# Mutational analysis of an antibody Fv against a YggL family protein

The target was a YggL family protein from Limnobacter.

Target sequence: MYAPNKQRSRRLRKKLHIGEFQEMGFEFEAELEAPTELKVQESLVDAFLSEVVEPRSLTFGGWITGGFIASYGPGFVSEKDREAINEWLVRRPELKNIHVGSLVDAWYPPSRD

Starting Fv, numbered sequentially along each chain: VH: EVQLQQSGAELVKPGASVKLSCTASGFDFTDSTMHWVKQRPEKGLEWIGRIIVEFGYTKYDPKFQDKATITADTSSNTAYLQLSSLTSEDTAVYYCAGQYGPLLLYWGQGTTLTVSS VL: DIQMTQSPASLSASVGETVTITCRASGNISVPVAWYQQKQGKSPQLLVYNVAFLVDGVPSRFSGSGSGTQYSLKINSLQPEDFGSYYCQHSFFMLYTFGGGTKLEIK

Predicted structure:
Amino acid sequence: MYAPNKQRSRRLRKKLHIGEFQEMGFEFEAELEAPTELKVQESLVDAFLSEVVEPRSLTFGGWITGGFIASYGPGFVSEKDREAINEWLVRRPELKNIHVGSLVDAWYPPSRD
Amino acid sequence: EVQLQQSGAELVKPGASVKLSCTASGFDFTDSTMHWVKQRPEKGLEWIGRIIVEFGYTKYDPKFQDKATITADTSSNTAYLQLSSLTSEDTAVYYCAGQYGPLLLYWGQGTTLTVSS
Amino acid sequence: DIQMTQSPASLSASVGETVTITCRASGNISVPVAWYQQKQGKSPQLLVYNVAFLVDGVPSRFSGSGSGTQYSLKINSLQPEDFGSYYCQHSFFMLYTFGGGTKLEIK
């Protein structure tokens, strides 16, 4: 519950990842089209980072077959960001069965999943 | 030079909780994903769950959803596995493992937990 | 959701023999089947990833194969250092599942 007139210091809000320091993100999943050498998967991750993640001030944890995307720093992830990630992934001939999930709080996610 | 050093053996009573630790060196812990695996001789290896360390983002095998809590502390490069409401079925060796790509490539030495009345 | 059923649970063989360990998935899986070796008292070690690719340093007498619901690890010309337990492992959307294991004993 959130008291209307209660304010927390900026330092505490930053430490707890709340308020303007909340980190929203979304997960994605993908399957490899065929058995793929690790080196090729690394190149896909590098391309993912340089072509869509970093240019949009996002950050990524996981692997090309699935992971979590969040804003780099205190910004907010948008529906346009989700769309851009999805569009990049579906254009990869090396990947199939792409699913990009709903926005969630990275540090305080819903109790399921 | 990658090392995962796990905490020492534990002997605990039923009903208690325990927190096992896994300290990483030789790679960027904050940008890693850390896993926990249970091993009883007759059950083999059982995946418990993992944490994407940078975000504190966890997922668990459904069998462990109400038993295990995985956390990480980036200031000490340490991942934790907390097990609650211990029973004799929790007696096992517990491994931490570090993910490289899609692979569980790096493994700690294991921590033996014995739950005994 | 995908369960991995590994067989045999136990296997005895002589040095120099060729053995095959199998893993059956409860549904079709497309990729990331891995195989691990665990020697007694030691942590698991990755041998094979993505069905058939050997980790650097793993002897070429090990080979992985399979597709769909059936996957195999083959060890040609078995050596004394190969005995121990072997586990297949599947990952799907960052969820991991191990097979039940195969204990390989040298006669």

All structures and binding effects described here were predicted by computation, and none was measured experimentally.

## 1. Light-chain F93->S

Light-chain F93, in CDR-L3, originally rested against target E29. Its mutation to serine was predicted to be advantageous, and the variant became the current lead. S93 kept the contact and added a hydrogen bond to E29, suggesting that a small hydroxyl suited this carboxylate better than an aromatic ring did, at least in the starting background.

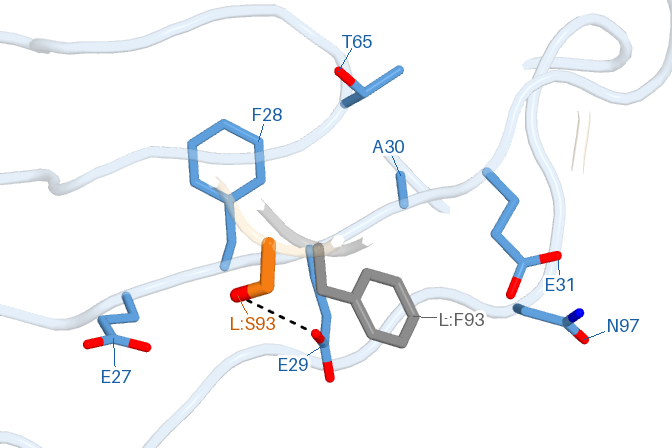
Light-chain F93->S near target E29, with the old side chain in gray, the new one in orange and target residues in blue. Only one of the repeated predictions is pictured each time, with dashes for its possible hydrogen bonds; the text counts only contacts that most of the models share.

## 2. Heavy-chain E54->K and P102->N

Heavy-chain E54 (CDR-H2) was hydrogen-bonded to target T59, and P102 (CDR-H3) lay against target W63. The pair of mutations was superior by the score and was carried forward. K54 retained the T59 bond and also reached the backbone of target F60, while N102 only grazed target W63 and T65. Lysine can donate a hydrogen bond to a backbone carbonyl, which charged glutamate cannot, but neither mutation was tested alone.

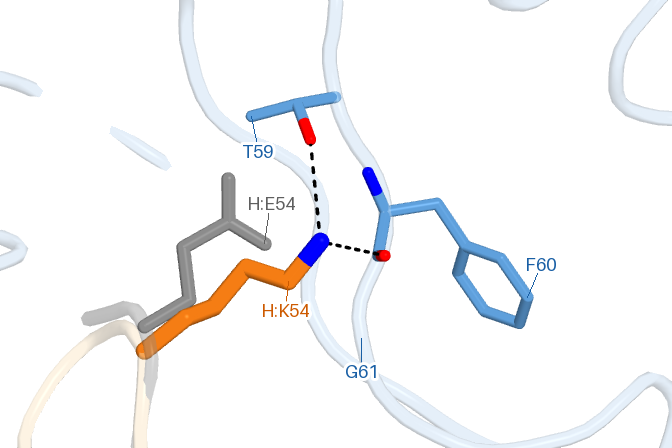
Heavy-chain E54->K with target T59, F60 and G61.

## 3. Heavy-chain N102->L and light-chain F92->L

Heavy-chain N102 made marginal contact with target W63 and T65, as did light-chain F92 (CDR-L3) with target E31. Leucine at both positions was computed to be strongly unfavorable, so the current lead was kept. L102 settled against T65, and L92 remained at the fringe of E31. Light-chain V31 gained contact with target E31, while light-chain Y49 lost its packing against target E37. These modest changes did not explain so large a decline.

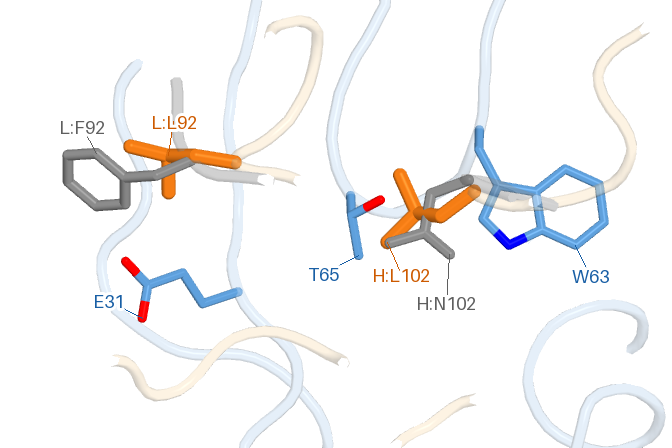
Heavy-chain N102->L and light-chain F92->L with target E31, W63 and T65.

## 4. Heavy-chain Y57->M and light-chain F53->K

Heavy-chain Y57 (CDR-H2) hydrogen-bonded to target E27 and contacted E27, F68 and P109. Light-chain F53 (CDR-L2) covered the target loop at P35, T36 and E37. The variant was far inferior to the current lead by the score. M57 preserved the packing but not the hydrogen bond, and K53 exchanged broad loop contact for a salt bridge with E37. Light-chain Y49 also lost its contact with target E37 and its bond to the L38 backbone. The new charge pair probably could not offset these losses.

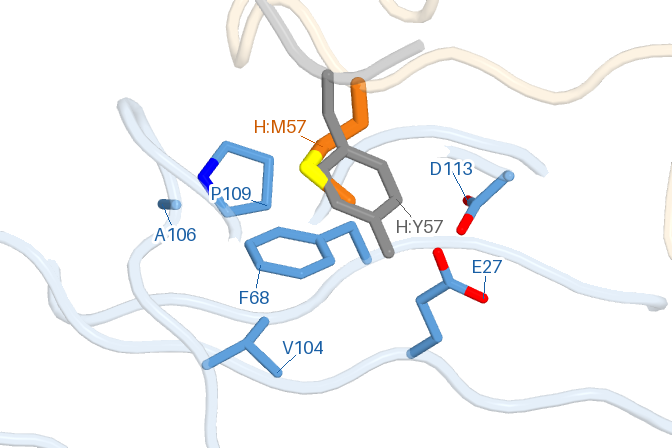
Heavy-chain Y57->M with target E27, F68 and P109.

## 5. Light-chain F53->R and L95->I

Light-chain F53 lay across target P35 to E37, whereas L95 (CDR-L3) had no persistent target contact. The mutations were predicted to be damaging and were not retained. R53 lay along E37 and formed a salt bridge with it, I95 stayed clear of the target, and light-chain P32 gained contact with target L32. As with lysine at position 53, packing on P35 and T36 disappeared, along with the light-chain Y49 interactions with target E37 and the L38 backbone. The repeated pattern suggested that this loop suited a flat ring better than a positive charge.

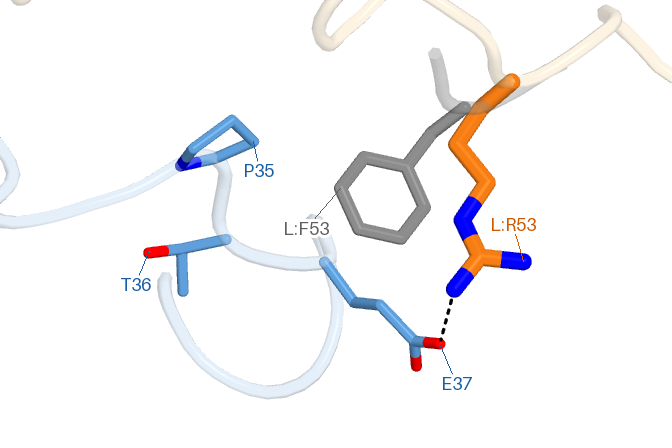
Light-chain F53->R with target P35, T36 and E37.

## 6. Heavy-chain F55->Y and G101->K

Heavy-chain F55 (CDR-H2) sat on the target strand residues T59, F60, F68 and A70, and G101 (CDR-H3) brushed target L38 and W63. The variant was computed to be highly unfavorable and was discarded. It could not be placed reliably on the target, so no new contacts could be assigned. An added hydroxyl or a long charged side chain may have fitted poorly against these largely nonpolar surfaces.

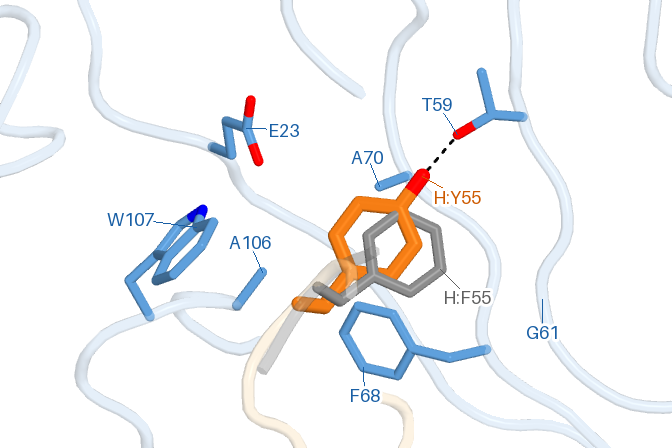
Heavy-chain F55->Y with target T59, F68 and A70.

## 7. Heavy-chain L103->S and light-chain M94->A

Heavy-chain L103 (CDR-H3) contacted L38 in a target helix, and light-chain M94 (CDR-L3) lay over target G66 and G67. Shortening both was inferior by the score, leaving the current lead unchanged. S103 had no lasting contact, and A94 left the glycines, although its backbone bonded to target E29. Light-chain V51 gained contact with target P35. The loss of nonpolar packing at one or both mutated sites likely outweighed these gains.

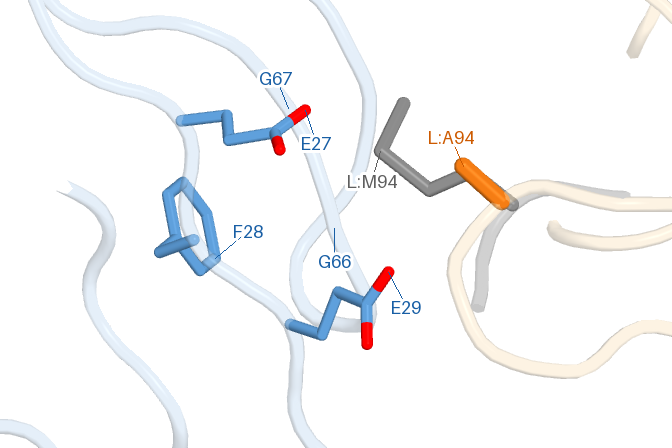
Light-chain M94->A with target E29, G66 and G67.

## 8. Heavy-chain Y57->I and light-chain S30->K

Heavy-chain Y57 bonded to target E27 while resting on F68 and P109, and light-chain S30 (CDR-L1) lightly touched target E31 and K96. This combination was predicted to be damaging and was dropped. I57 contacted target F68 and A106 but no longer E27, and K30 formed a salt bridge with E31. As in variant 4, a new salt bridge apparently failed to compensate for removing the tyrosine.

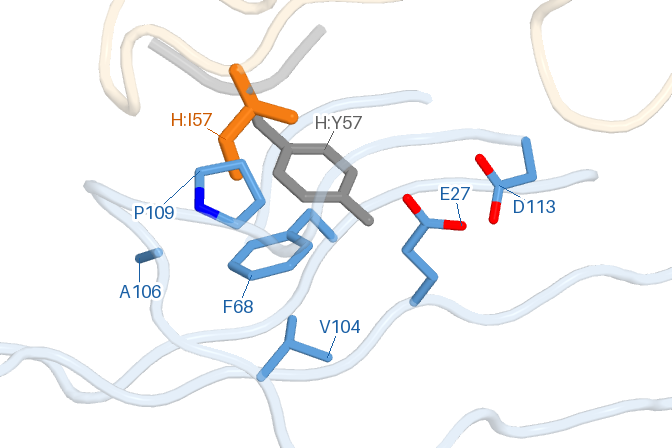
Heavy-chain Y57->I with target E27, F68, A106 and P109.

## 9. Heavy-chain F55->K and Y57->F

Heavy-chain F55 covered target T59, F60, F68 and A70, next to the bond between heavy-chain Y57 and target E27. The double mutant was markedly inferior by the score and was rejected.

The binder shifted on the target. K55 formed a salt bridge with target E23, touched T59 and bonded to the Y72 backbone, while F57 lay against target F68, A70, A106 and W107. Light-chain S93 and M94 gained contacts, but the position 57 bond to E27 was lost, as were the heavy-chain K54 bonds to T59 and F60. Placing a charge on the nonpolar patch while deleting the tyrosine hydroxyl plausibly unseated CDR-H2.

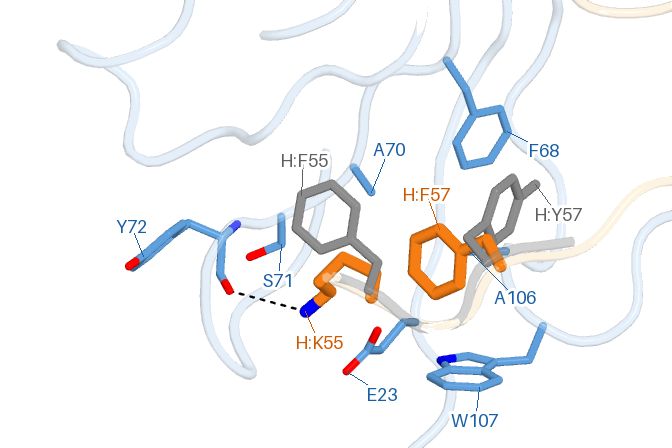
Heavy-chain F55->K and Y57->F with target E23, F68, Y72 and W107, the old binder superimposed on the new pose.

## 10. Heavy-chain F55->V

Heavy-chain F55, on target T59, F60, F68 and A70, was next mutated alone. Valine was predicted to be tolerated, with no clear gain, and the current lead stood. V55 kept F68 and A70, gave up T59 and F60, and made a backbone hydrogen bond to target W107. Heavy-chain N102 also gained packing against target W63. A smaller nonpolar residue thus seemed sufficient, perhaps helped by the new contacts.

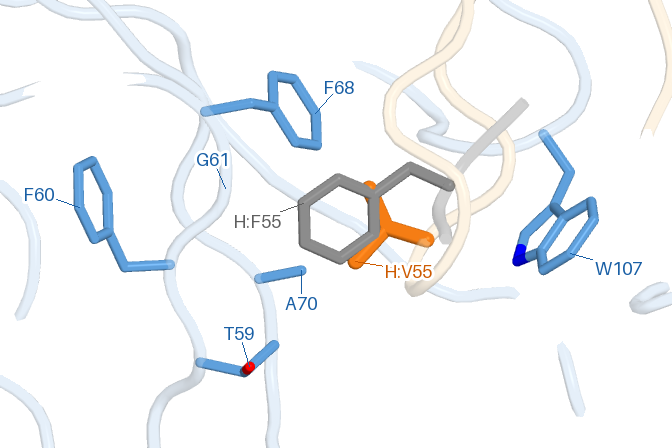
Heavy-chain F55->V with target T59, F60, F68, A70 and W107.

## 11. Light-chain P32->Q and F92->L

Light-chain P32 (CDR-L1) had no stable target contact, and F92 only skimmed target E31. The mutations were computed to be favorable, and this variant became the current lead. Q32 hydrogen-bonded to the backbone of target L32 and contacted L32 and T65, while L92 packed against E31. Light-chain V31 and V51 gained contact with target L32 and P35, respectively. The glutamine amide probably helped by reaching a strand backbone that proline could not, although its effect was not separated from that of L92.

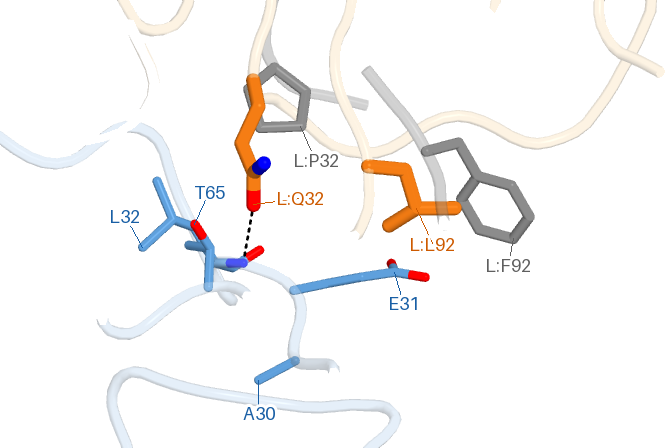
Light-chain P32->Q and F92->L with target E31, L32 and T65.

## 12. Light-chain Y49->R and S93->T

Light-chain framework residue Y49 lay against target E37 and L38 and bonded to the L38 backbone, and light-chain S93 bonded to target E29. The variant was predicted to be severely damaging and was not adopted. No dependable binding pose emerged. Replacing an aromatic ring beside L38 with a flexible cation was the more drastic change and the likelier cause, but this remained an inference.

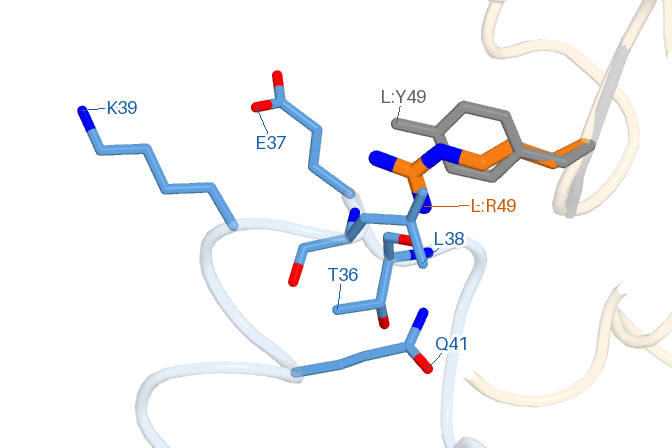
Light-chain Y49->R with target E37, L38 and K39, the variant superimposed on the earlier design's pose.

## 13. Heavy-chain N102->Y and light-chain Q32->I

Heavy-chain N102 lay at the edge of target Q41, W63 and T65, while light-chain Q32 bonded to the target L32 backbone and contacted T65. The variant was inferior by the score, and the current lead was retained. Y102 packed against W63, but I32 made only faint contact with L32 and T65. Light-chain N50 gained a bond to target Q41, and light-chain V51 lost target P35. The isoleucine side chain cannot form hydrogen bonds, which may have contributed, as may the added bulk at position 102.

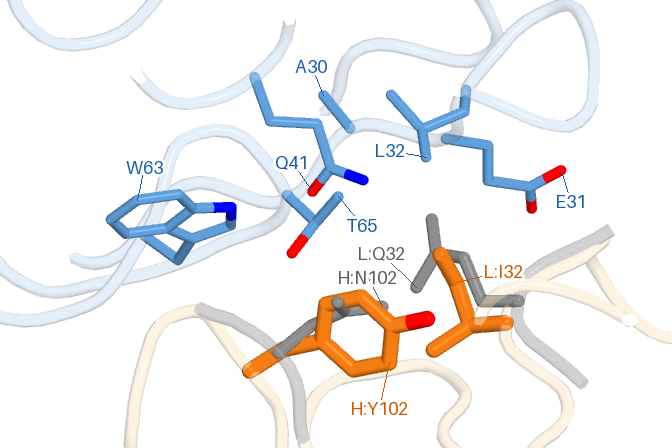
Light-chain Q32->I and heavy-chain N102->Y with target L32, Q41, W63 and T65.

## 14. Heavy-chain K54->R

Heavy-chain K54 hydrogen-bonded to target T59 and the F60 backbone. Arginine was about equal by the score, so lysine stayed. R54 lost those bonds and only brushed target T59 and W107. The bonds therefore appeared dispensable, and a positive charge near this acidic target surface may have mattered more than their exact geometry.

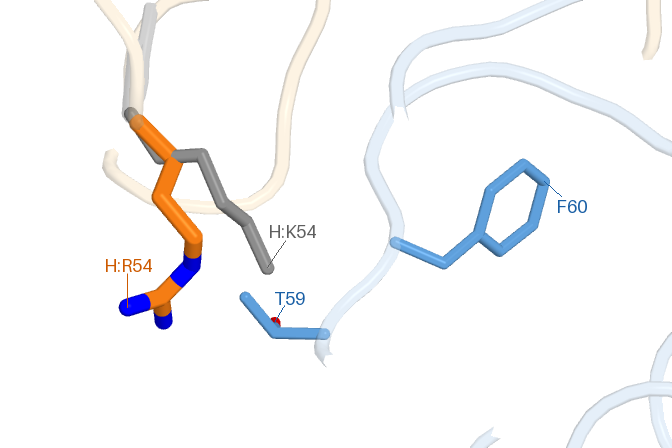
Heavy-chain K54->R with target T59 and F60.

## 15. Heavy-chain F55->M and light-chain S93->T

Heavy-chain F55 occupied the target patch of T59, F60, F68 and A70, and light-chain S93 bonded to target E29. The pair was predicted to be tolerated but did not displace the current lead. M55 contacted target T59, F60, G61 and F68, and its backbone bonded to W107. T93 touched E29 without a hydrogen bond, and light-chain V51 lost target P35. The result was consistent with position 55 needing nonpolar character more than a ring, and it pointed further toward Y49->R as the liability in variant 12.

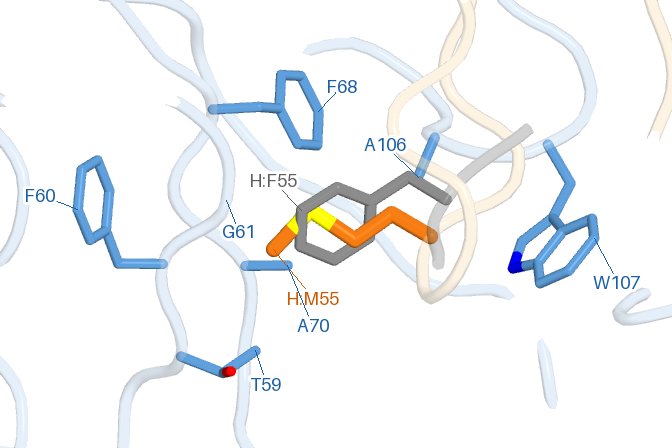
Heavy-chain F55->M with target T59, F60, G61, F68 and W107.

## 16. Heavy-chain T33->V and light-chain S93->F

Heavy-chain T33 (CDR-H1) scarcely reached target G62, and light-chain S93, bonded to target E29, was returned to its starting identity. The variant was computed to be neutral and was not carried forward. V33 remained peripheral, F93 lay against target E29 and A30, and light-chain Q32 lost contact with target T65. The advantage of serine in variant 1 may have depended on its background, or V33 may have masked a cost.

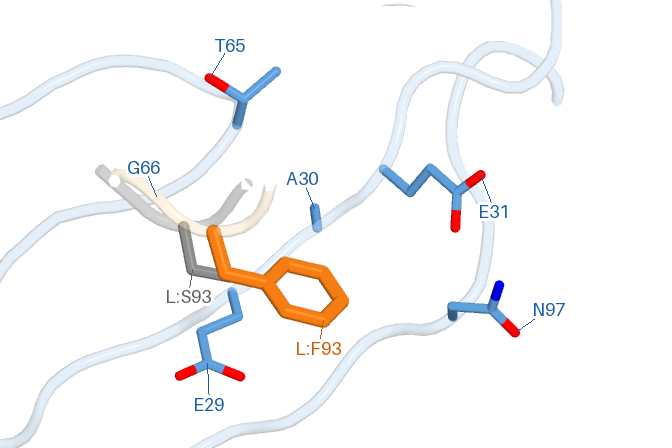
Light-chain S93->F with target E29, A30 and T65.

## 17. Heavy-chain G56->E and light-chain L92->F

Heavy-chain G56 (CDR-H2) grazed target W107, and light-chain L92 contacted target E31. The variant was comparable by the score to the current lead, which was kept. E56 packed against W107, and the restored F92 contacted target E29 and E31. Position 92 seemed to accept either nonpolar residue, indirectly favoring Q32 as the source of the gain in variant 11.

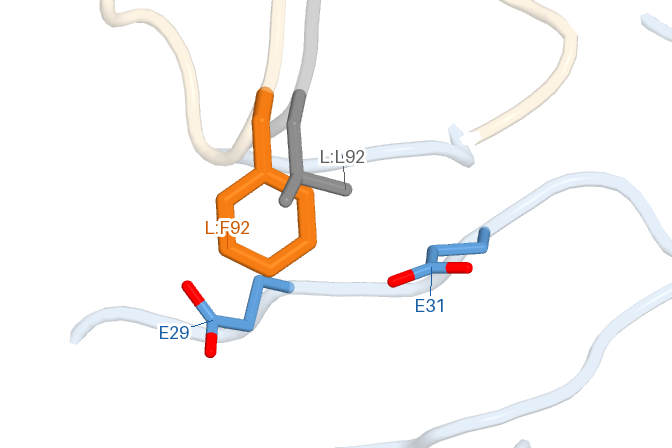
Light-chain L92->F with target E29 and E31.

## 18. Heavy-chain G101->F

Heavy-chain G101 made only slight contact with target L38 and W63. Phenylalanine was computed to be unfavorable and was not kept. F101 packed against target L38, E42 and W63, but light-chain Q32 lost its packing on target L32. Despite its new contacts, the ring may have crowded the interface or disturbed a loop conformation that relied on glycine.

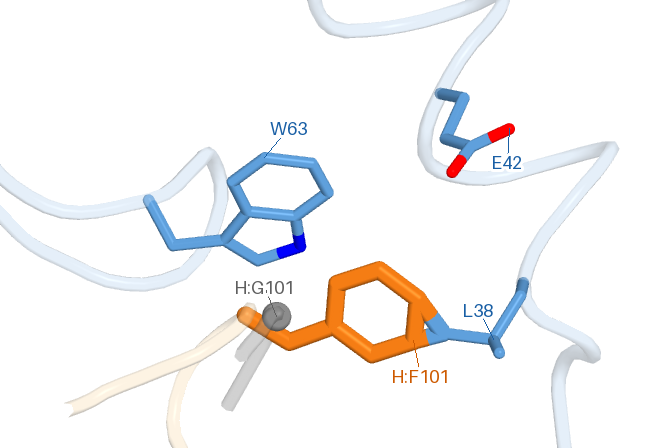
Heavy-chain G101->F with target L38, E42 and W63.

## Resulting design and target preferences

Variant 11 was the best design overall and was far superior to the starting Fv by the score. It carried heavy-chain E54->K and P102->N and light-chain P32->Q, F92->L and F93->S, and its interface was predicted with confidence.

Final sequence: VH: EVQLQQSGAELVKPGASVKLSCTASGFDFTDSTMHWVKQRPEKGLEWIGRIIVKFGYTKYDPKFQDKATITADTSSNTAYLQLSSLTSEDTAVYYCAGQYGNLLLYWGQGTTLTVSS VL: DIQMTQSPASLSASVGETVTITCRASGNISVQVAWYQQKQGKSPQLLVYNVAFLVDGVPSRFSGSGSGTQYSLKINSLQPEDFGSYYCQHSLSMLYTFGGGTKLEIK

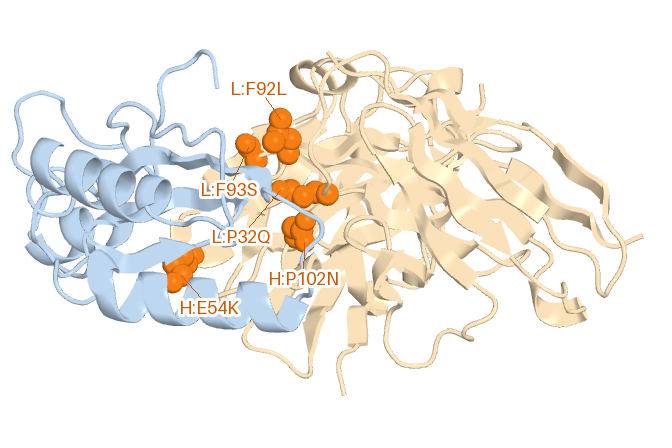
The whole final complex, with the target in pale blue, the binder in pale orange and side chains that differ from the start as orange spheres.

On the heavy chain, the predictions favored a nonpolar residue at 55 (phenylalanine, valine or methionine) over target F68, tyrosine at 57 bonded to target E27, and lysine or arginine at 54. Heavy-chain L103 covered target L38, and glycine was preferred at nearby heavy-chain position 101. Heavy-chain I52, K59 and Y100 also contacted the target, at G61, E27 and the L38/E42 helix respectively, but were never varied.

On the light chain, the predictions favored aromatic residues at 49 and 53 against target P35 to L38, glutamine at 32 to reach the target L32 backbone, and methionine at 94 over target G66. Light-chain positions 92 and 93 were more permissive.

The changes to avoid, mostly inferred from paired mutations, were trading interface aromatics for positive charges, removing the heavy-chain Y57 hydroxyl, shortening nonpolar contacts at heavy-chain 103 and light-chain 94, and adding bulk at heavy-chain 101 or 102. Although the target site was rich in glutamate, predicted binding favored preserved packing and well-placed hydrogen bonds over new salt bridges gained at their expense.